The surface this antibody Fv covers on SdhE, an FAD assembly factor from Alphaproteobacteria, is mostly helical and rich in acidic side chains, with a patch of isoleucine, leucine and proline among them. All structures and outcomes here are computed, and none has been measured in the laboratory.

Target sequence: MRSIRRGIKEMDILLKGFADENLAQMDDETLEIYEAILNENDQDLYQWVTGQAAAPEPLAGLIKTISQTYQK

Starting design: VH: EVQLVESGGGLVQPGGSLRLSCAASGFTFSDYSIHWVRQAPGKGLEWVARIDPDDGDTRYADSVKGRFTISADTSKNTAYLQMNSLRAEDTAVYYCARTKIYGGTTRFPLRYWGQGTLVTVSS VL: DIQMTQSPSSLSASVGDRVTITCRASQDLLYSRYNYLAWYQQKPGKAPKLLIYWASNLASGVPSRFSGSGSGTDFTLTISSLQPEDFATYYCQQSGSEPYTFGQGTKVEIK

A model of the two together, with the target as the first chain:
């Protein structure tokens, strides 16, 4: 439970930071993708963002953009 | 504001040709796939073709393959549908629509549509 | 090609009624985690308007009385309390495989 919650906390901070920087520039389609990402399991999100697993096809582009932010 | 405006519809004889235009504004043209969807009078919707302006990839419905050619001119933010060897069953309102190119896939819905342009194929 | 079959072809309903429209795909639309099924509303002389994407997600600006459900091959559009502006034709559409295909449409008429 604690290790899962730690991964969730890191993804929440990353996603919030990404939204704070990018939300105003997102078109409607990208916002819909972002909302779908927010509804995904945080453990799965962590694996996609860190490259440990392939992201689902409709999310892959935005996940790649988020992943580039994370690697900083 | 996102806009898609179709033009070039009209009356044409069977076996004839017509070129439709889809002028786009309010978005980065190369970031989106452009689709043509048609609707015969009193009938349902039929997907016709797609182009991805970034790499020029195209797809066609079997009903139009070999007769229709979709293209794009990114310098003019315009997609085209060249229709050759027209038949009576090609009579329809032709809509252009966009989907997001994101992650290299076109599995997104058709969110934005133009107003349509009527093509009538009749003797 | 994936064939899309809507039911019914038409229905009559009164303002305030709950309306349900079904859509069946000839092949599974669930790919990875998502069902590639959209619903559109079309009024006479107008272009289609996106209502629902990925089977159950409400498009921006669409009233909450519209909802989508289903998975795999069987999908439902529900209008919980029909309004005067909802009398239109509704189409389902799959985007899981090219060529993209639409259902034949369901006309919702005033009773």
């Amino acid at each position: 439970m604690r290790s899962i919650r730690r991964g969730i906390k890191e993804m929440d901070i990353l996603l919030k930071g990404f939204a704070d920087e990018n939300l105003a520039q997102m078109d409607d389609e990208t916002l819909e993708i972002y909302e779908a990402i927010l509804n995904e399991n945080d453990q799965d999100l962590y694996q996609w963002v860190t490259g440990q697993a392939a992201a689902p096809e409709p999310l892959a582009g935005l996940i790649k953009t988020i992943s580039q932010t994370y690697q900083k | 504001e996102v806009q898609l405006v179709e033009s070039g519809g009209g009356l044409v004889q069977p076996g004839g040709s017509l070129r439709l235009s889809c002028a786009a504004s309010g978005f980065t043209f190369s970031d989106y796939s452009i689709h043509w969807v048609r609707q015969a009078p009193g009938k349902g919707l039929e997907w016709v073709a797609r182009i991805d302006p970034d790499d020029g990839d195209t797809r066609y419905a079997d009903s139009v393959k070999g007769r229709f050619t979709i293209s794009a001119d990114t310098s003019k933010n315009t997609a085209y549908l060249q229709m050759n060897s027209l038949r009576a069953e090609d009579t329809a309102v032709y809509y252009c629509a966009r989907t997001k190119i994101y992650g290299g896939t076109t599995r997104f819905p058709l969110r934005y549509w133009g107003q349509g342009t009527l093509v009538t194929v009749s003797s | 090609d994936i064939q899309m079959t809507q039911s019914p072809s038409s229905l009559s309903a009164s303002v305030g009624d709950r309306v349900t429209i079904t859509c069946r795909a000839s092949q599974d639309l669930l790919y990875s985690r998502y069902n590639y099924l959209a619903w559109y509303q079309q009024k006479p002389g107008k272009a289609p308007k996106l209502l629902i994407y990925w089977a159950s997600n409400l498009a921006s600006g669409v009233p909450s009385r519209f909802s989508g459900s289903g998975s795999g091959t069987d999908f439902t559009l529900t209008i919980s309390s029909l309004q005067p502006e909802d009398f239109a034709t509704y189409y389902c559409q799959q985007s899981g495989s090219e060529p993209y295909t639409f259902g034949q449409g369901t006309k919702v008429e005033i009773k």

Numbering runs sequentially along each chain. Binder residues are labelled heavy or light, and unlabelled residues belong to the target.

At the start, heavy R98, K100, R107 and R111 form salt bridges with E29, D27, E57 and E32, respectively, and light R33 pairs with E40 and D44. Aromatic residues from both chains cover I33, A36, P58, L59 and L62. Each variant is compared with the baseline, the best design so far, and its substitutions are carried forward only if it improves on that.

Heavy Y32→P/K100→S is predicted to bind far more weakly. In the baseline, the CDR-H1 tyrosine hydrogen-bonds to D27, while the CDR-H3 lysine forms a salt bridge with D27 and lies against E29. The variant cannot be placed reliably, so its contacts are unknown. Proline has no hydroxyl and serine no charge, which suggests that the hold on D27 is lost.

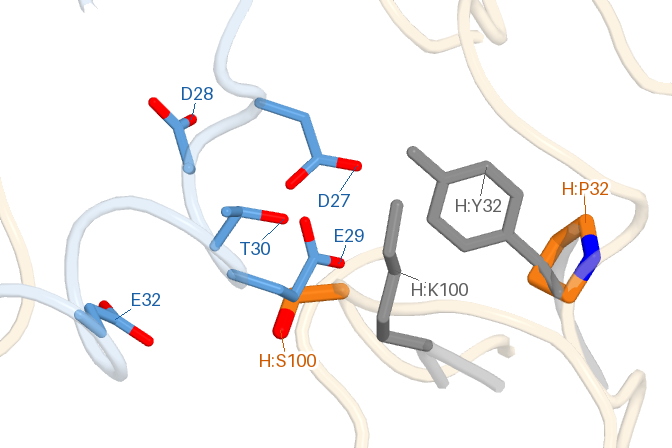
Heavy Y32→P/K100→S laid onto the baseline pose near D27 and E29, with old side chains gray, new ones orange and target residues blue. Here and below, any dashes link polar atoms that lie close in one sampled model; only those that persist from model to model count as bonds in the text.

With heavy K100→R/Y102→L and light A59→T, predicted affinity decreases. Arginine keeps the charge that serves D27, though in a different shape. Leucine replaces a CDR-H3 tyrosine that covers I33, G61 and L62 and hydrogen-bonds to T65, and the CDR-L2 alanine only grazes E32. The modelled complex is too uncertain to show which change matters.

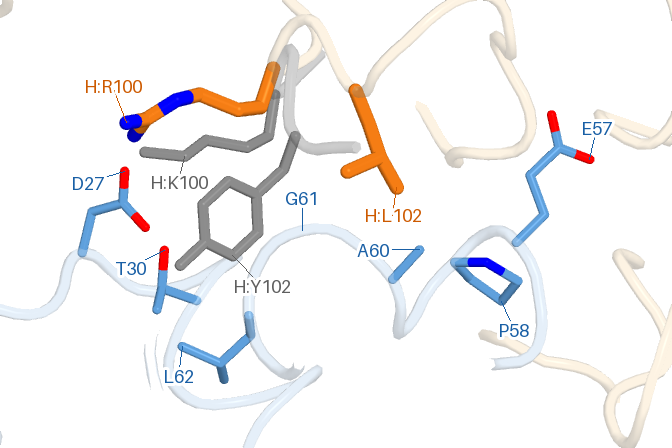
Heavy K100→R/Y102→L laid onto the baseline pose, with D27, T30, G61 and L62.

Heavy Y102→D/F108→H with light Y36→F is predicted to be harmless, ranking about level with the baseline. The aspartate gives up the tyrosine's contacts and merely brushes P58, and heavy R107 no longer rests against E57. However, histidine still meets I33 and phenylalanine still meets P58. Keeping rings in those places may be enough, and the tyrosine at heavy 102 appears dispensable.

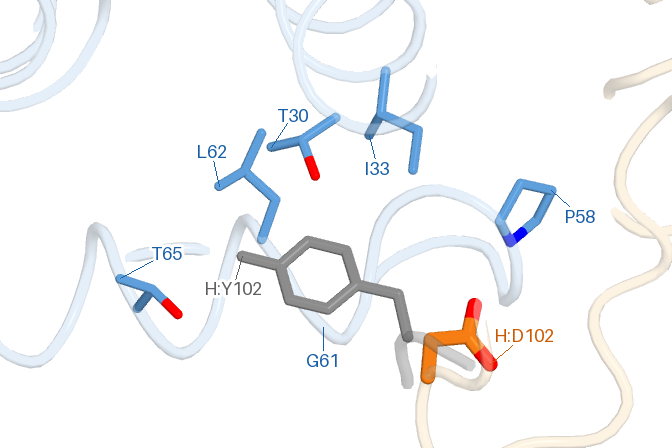
Heavy Y102→D beside I33, P58, G61, L62 and T65.

Heavy Y102→Q/T105→R leaves predicted affinity about unchanged. Glutamine makes only glancing contacts around I33 and the stretch from E57 to G61. The threonine's hydrogen bond to E57 disappears, and the arginine finds no steady partner. A positive charge near an acidic surface does not automatically make a salt bridge.

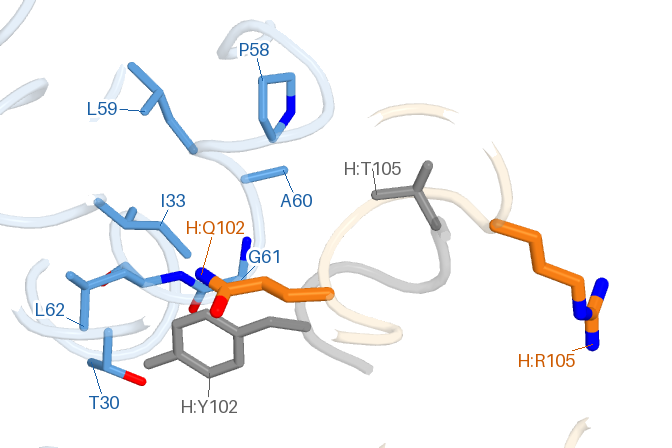
Heavy Y102→Q/T105→R near I33, P58, G61 and L62.

Heavy T105→N/F108→Q with light W54→Y ranks worse. The original residues contact E57, I33, and A36 with P58, respectively, but no dependable structure emerges for their replacements. Removing one ring and shrinking another may leave the nonpolar patch poorly covered.

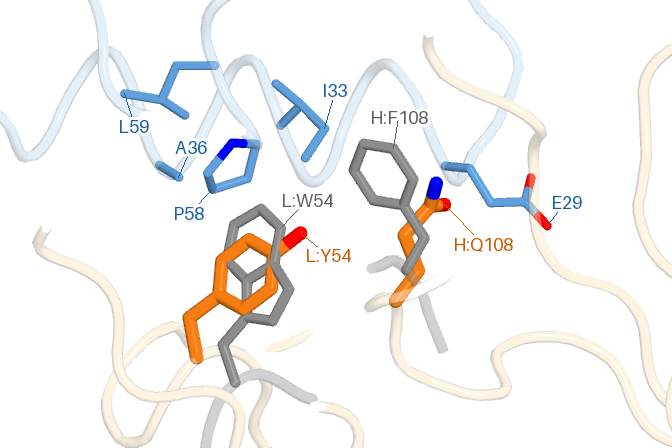
Heavy F108→Q and light W54→Y near I33, A36 and P58.

Heavy Y102→R/T105→S with light S32→K is predicted to diminish binding. It puts a long cation where tyrosine covers I33 and L62, trims the threonine beside E57, and puts another cation where a small CDR-L1 serine meets P56. Charges may sit badly against such nonpolar neighbours, although the variant's position is too uncertain to tell.

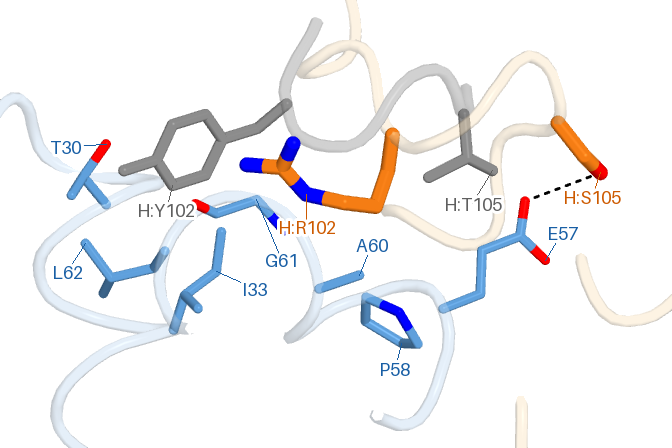
Heavy Y102→R/T105→S laid onto the baseline pose, with I33, E57, G61 and L62.

Heavy G103→K/F108→Y with light Y34→R is predicted to be very harmful. In the baseline, the glycine skims G61, the phenylalanine touches I33, and the CDR-L1 tyrosine hydrogen-bonds to E40 while lying across P56, P58 and L59. No trustworthy arrangement is found for the variant. Lysine may crowd the loop, and arginine may be a poor substitute for a ring on prolines.

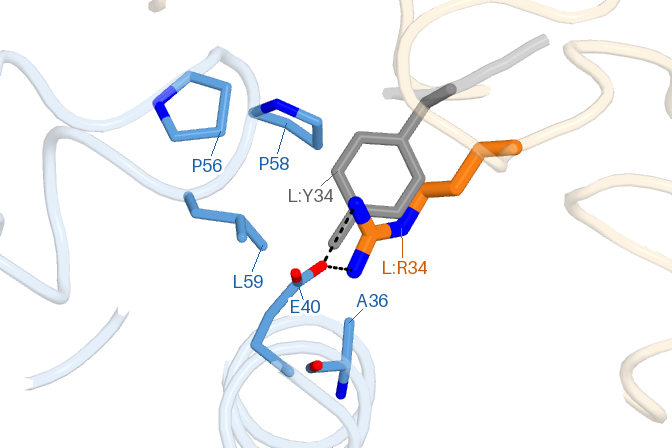
Light Y34→R beside E40, P56, P58 and L59.

Heavy F108→Y/Y112→R with light A59→V is predicted to boost binding and becomes the baseline. The new tyrosine keeps I33, extends to E29 and E32, and hydrogen-bonds to E32. The arginine turns a hydrogen bond with D28 into a salt bridge, while valine, like alanine, hardly reaches E32. Elsewhere, heavy T106 gains I33, heavy R107 loses close packing with E57, and light Y34 loses P56.

Both heavy substitutions suit the acidic helix, though their contributions cannot be separated. Heavy F108→Y was also in the previous variant, which shows why a group's result cannot be assigned to each member.

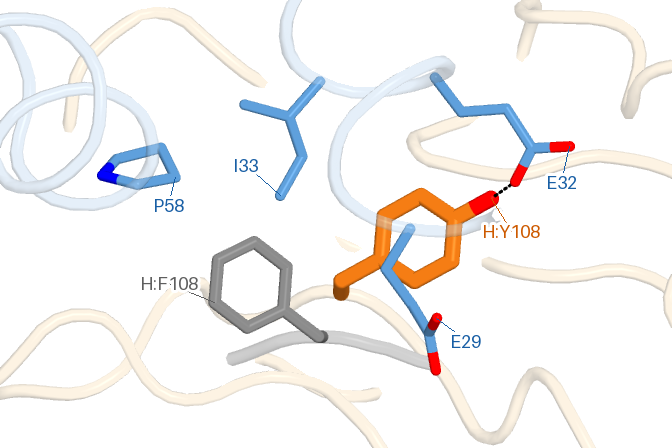
Heavy F108→Y beside E29, E32 and I33.

Heavy R111→K with light V59→L ranks far worse. The CDR-H3 arginine lies along D28, E29 and E32 and forms a salt bridge with E32. Lysine pairs with both D28 and E32 but keeps close packing only with D28, while leucine now presses against E32. Light S32 and Y34 gain contact with P56, but heavy Y102 loses T30, heavy T106 loses I33, and heavy R107 loses its salt bridge to E57. Arginine's broad, flat end may seat the loop in a way that charge alone cannot, or the larger leucine may shift the interface.

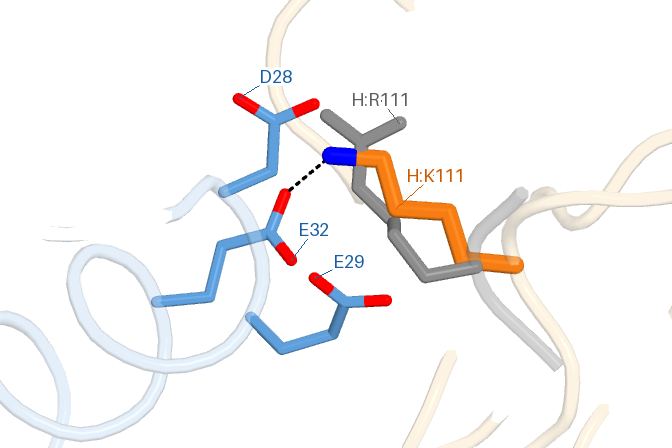
Heavy R111→K beside D28, E29 and E32.

With heavy Y102→I and light Y53→F/G96→Y, predicted affinity increases, and all three substitutions are kept. In the current baseline, heavy Y102 hydrogen-bonds to T30 and touches T30, G61 and L62, whereas isoleucine retains only the packing with T30 and G61. The framework phenylalanine stays against E32 but gives up a hydrogen bond to its backbone, and light 96 in CDR-L3 has no steady target contact before or after.

New contacts appear nearby: a backbone hydrogen bond between heavy K100 and E29, light Y31 against E57, and light S60 against E32. The gain may therefore come from a small resettling of the interface.

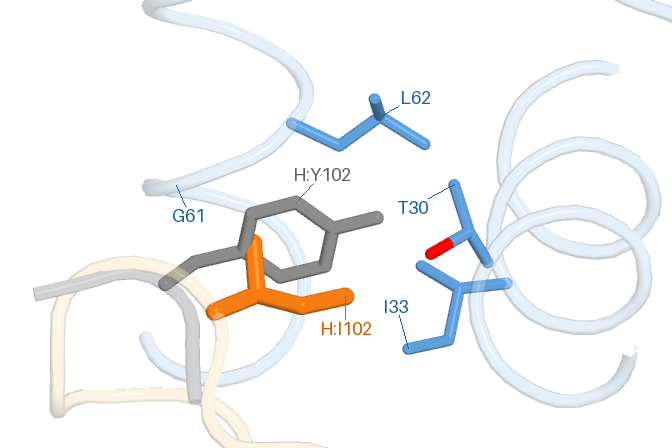
Heavy Y102→I among T30, I33, G61 and L62.

Heavy L110→F with light Y100→F is predicted to bind more tightly and takes over as the baseline. Neither position, in CDR-H3 and CDR-L3 respectively, holds a steady contact with the target in either form. Heavy I102 gains L62, and heavy K100 loses the backbone hydrogen bond to E29. The contacts do not really explain the improvement, though better support for the loops is possible.

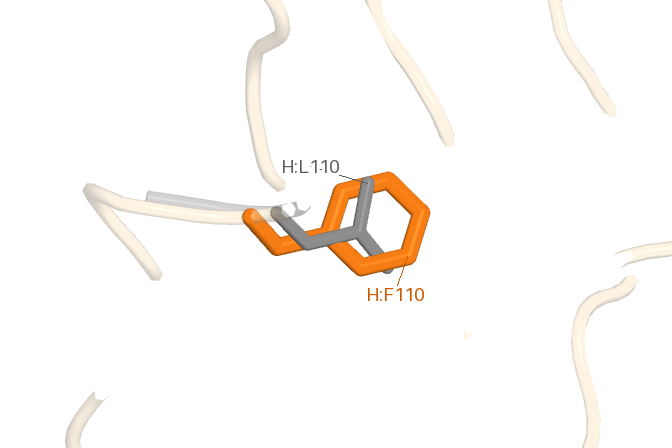
Heavy L110→F, with no target residue close enough to be drawn.

Heavy I34→M/D54→E ranks about the same. These conservative substitutions lie in CDR-H1 and CDR-H2, and neither the old nor the new side chains engage the target steadily. The baseline stands.

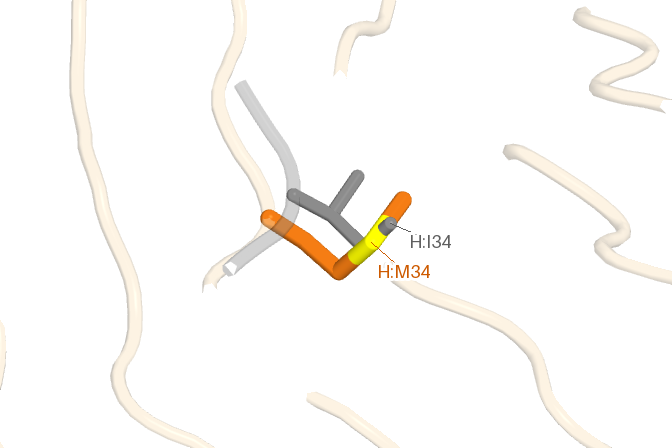
Heavy I34→M, with no target residue near enough to show.

Heavy I102→S/T106→F with light N57→W is predicted to be harmful. Serine trades the isoleucine's fit against T30, G61 and L62 for faint contacts, and phenylalanine loses the threonine's contact with I33. The tryptophan in CDR-L2 does expand a marginal contact with A36 into packing on A36 and N39, and heavy K100 and light Y31 gain hydrogen bonds to T30 and E57. However, heavy T105 and R107 lose their packing and salt bridge with E57. The gains apparently do not repay the loosening of CDR-H3.

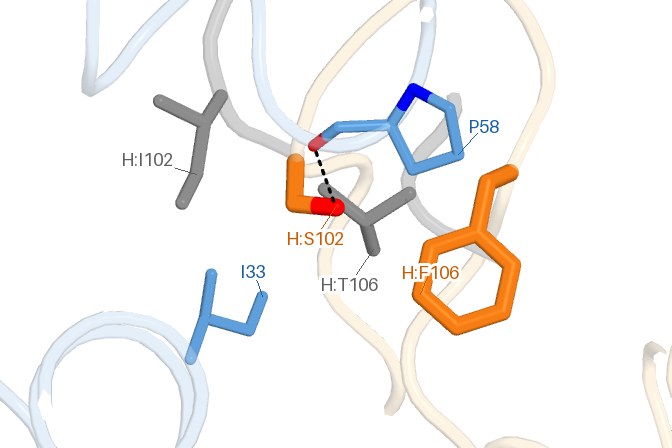
Heavy I102→S/T106→F near I33 and P58, with the old binder laid onto the new pose.

For heavy Y108→A/R111→H/R112→Y, predicted affinity decreases sharply. Alanine loses the tyrosine's contacts with E29, E32 and I33. Histidine still touches E29 and E32 but lets go of D28, and the salt bridges to E32 and D28 both become hydrogen bonds. Heavy I102 also comes away from T30, G61 and L62. Together, these losses suggest that this part of CDR-H3 anchors the rest of the loop.

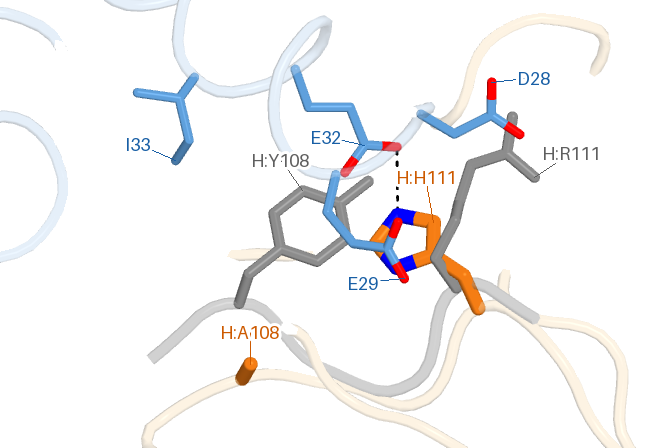
Heavy Y108→A/R111→H beside D28, E29, E32 and I33.

Heavy K100→T with light F53→L is predicted to bind more weakly. Threonine keeps E29 but loses D27 and its salt bridge, and leucine scarcely reaches E32, where the ring sat closely. Light Y36 gains a hydrogen bond to E57, while heavy I102 loses T30 and L62 and heavy T106 loses I33. Both replacements seem too small to maintain the fit along the acidic stretch.

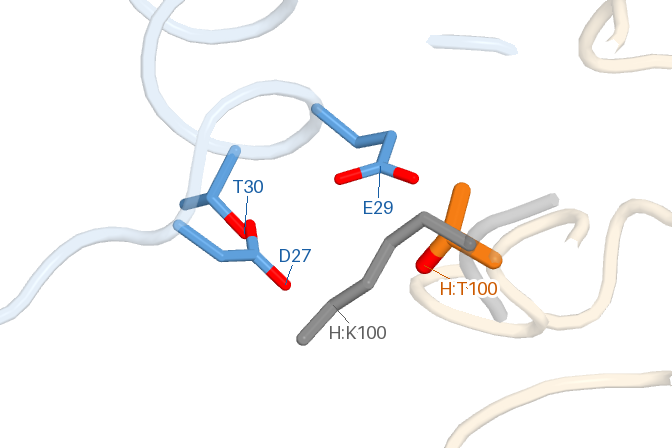
Heavy K100→T near D27, E29 and T30.

Light Y34→R/Y36→L ranks worse. The arginine forms a salt bridge with E40 and keeps P58 and L59, but loses P56. Its neighbour, light R33, loses both E40 and W48, so the salt bridge has simply changed hands. Leucine gives up the ring's contact with P58. Although heavy R107 picks up P58 and light S32 picks up P56, the proline-rich patch appears better served by aromatic side chains.

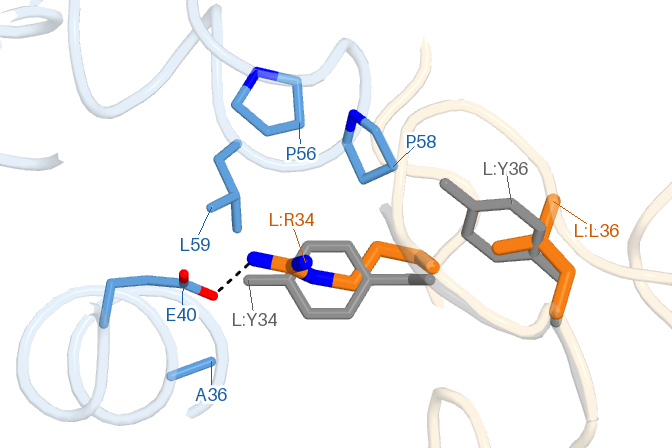
Light Y34→R/Y36→L beside E40, P56, P58 and L59.

The best design overall carries heavy Y102→I/F108→Y/L110→F/Y112→R and light Y53→F/A59→V/G96→Y/Y100→F. It ranks far better than the start, and its interface is predicted with confidence.

Final design: VH: EVQLVESGGGLVQPGGSLRLSCAASGFTFSDYSIHWVRQAPGKGLEWVARIDPDDGDTRYADSVKGRFTISADTSKNTAYLQMNSLRAEDTAVYYCARTKIIGGTTRYPFRRWGQGTLVTVSS VL: DIQMTQSPSSLSASVGDRVTITCRASQDLLYSRYNYLAWYQQKPGKAPKLLIFWASNLVSGVPSRFSGSGSGTDFTLTISSLQPEDFATYYCQQSYSEPFTFGQGTKVEIK

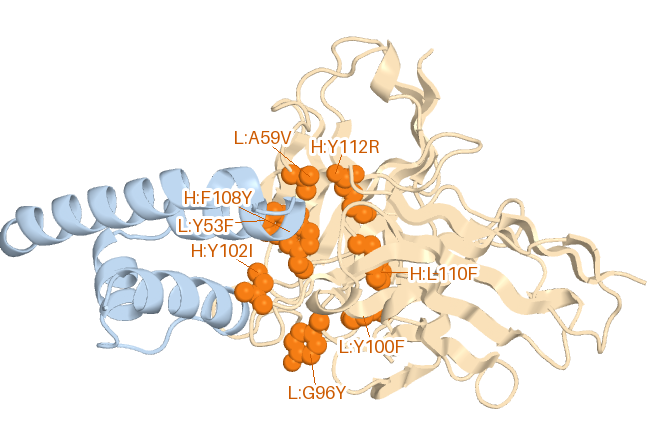
The whole final complex, with the target pale blue, the binder pale orange and the side chains that differ from the start as orange spheres.

For this target, the predictions favor positive side chains that reach particular carboxylates: heavy K100 for D27, heavy R112 for D28, heavy R98 for E29, heavy R111 for E32, heavy R107 for E57, and light R33 for E40 and D44. Heavy Y32 adds a hydrogen bond to D27. Heavy Y108 suits the boundary between acidic and nonpolar surface, offering its hydroxyl to E32 and its ring to I33.

They also favor rings at light 34, 36 and 54 over the patch around P58, and at light 53 against E32. Heavy 102 is more tolerant, with isoleucine in the best design, and positions away from the target may help indirectly. The changes to avoid are shortening or neutralizing the anchoring cations, removing those rings, and adding charge or bulk where it finds no partner or displaces an existing one. Because every variant combines substitutions, these preferences are inferences from groups of changes.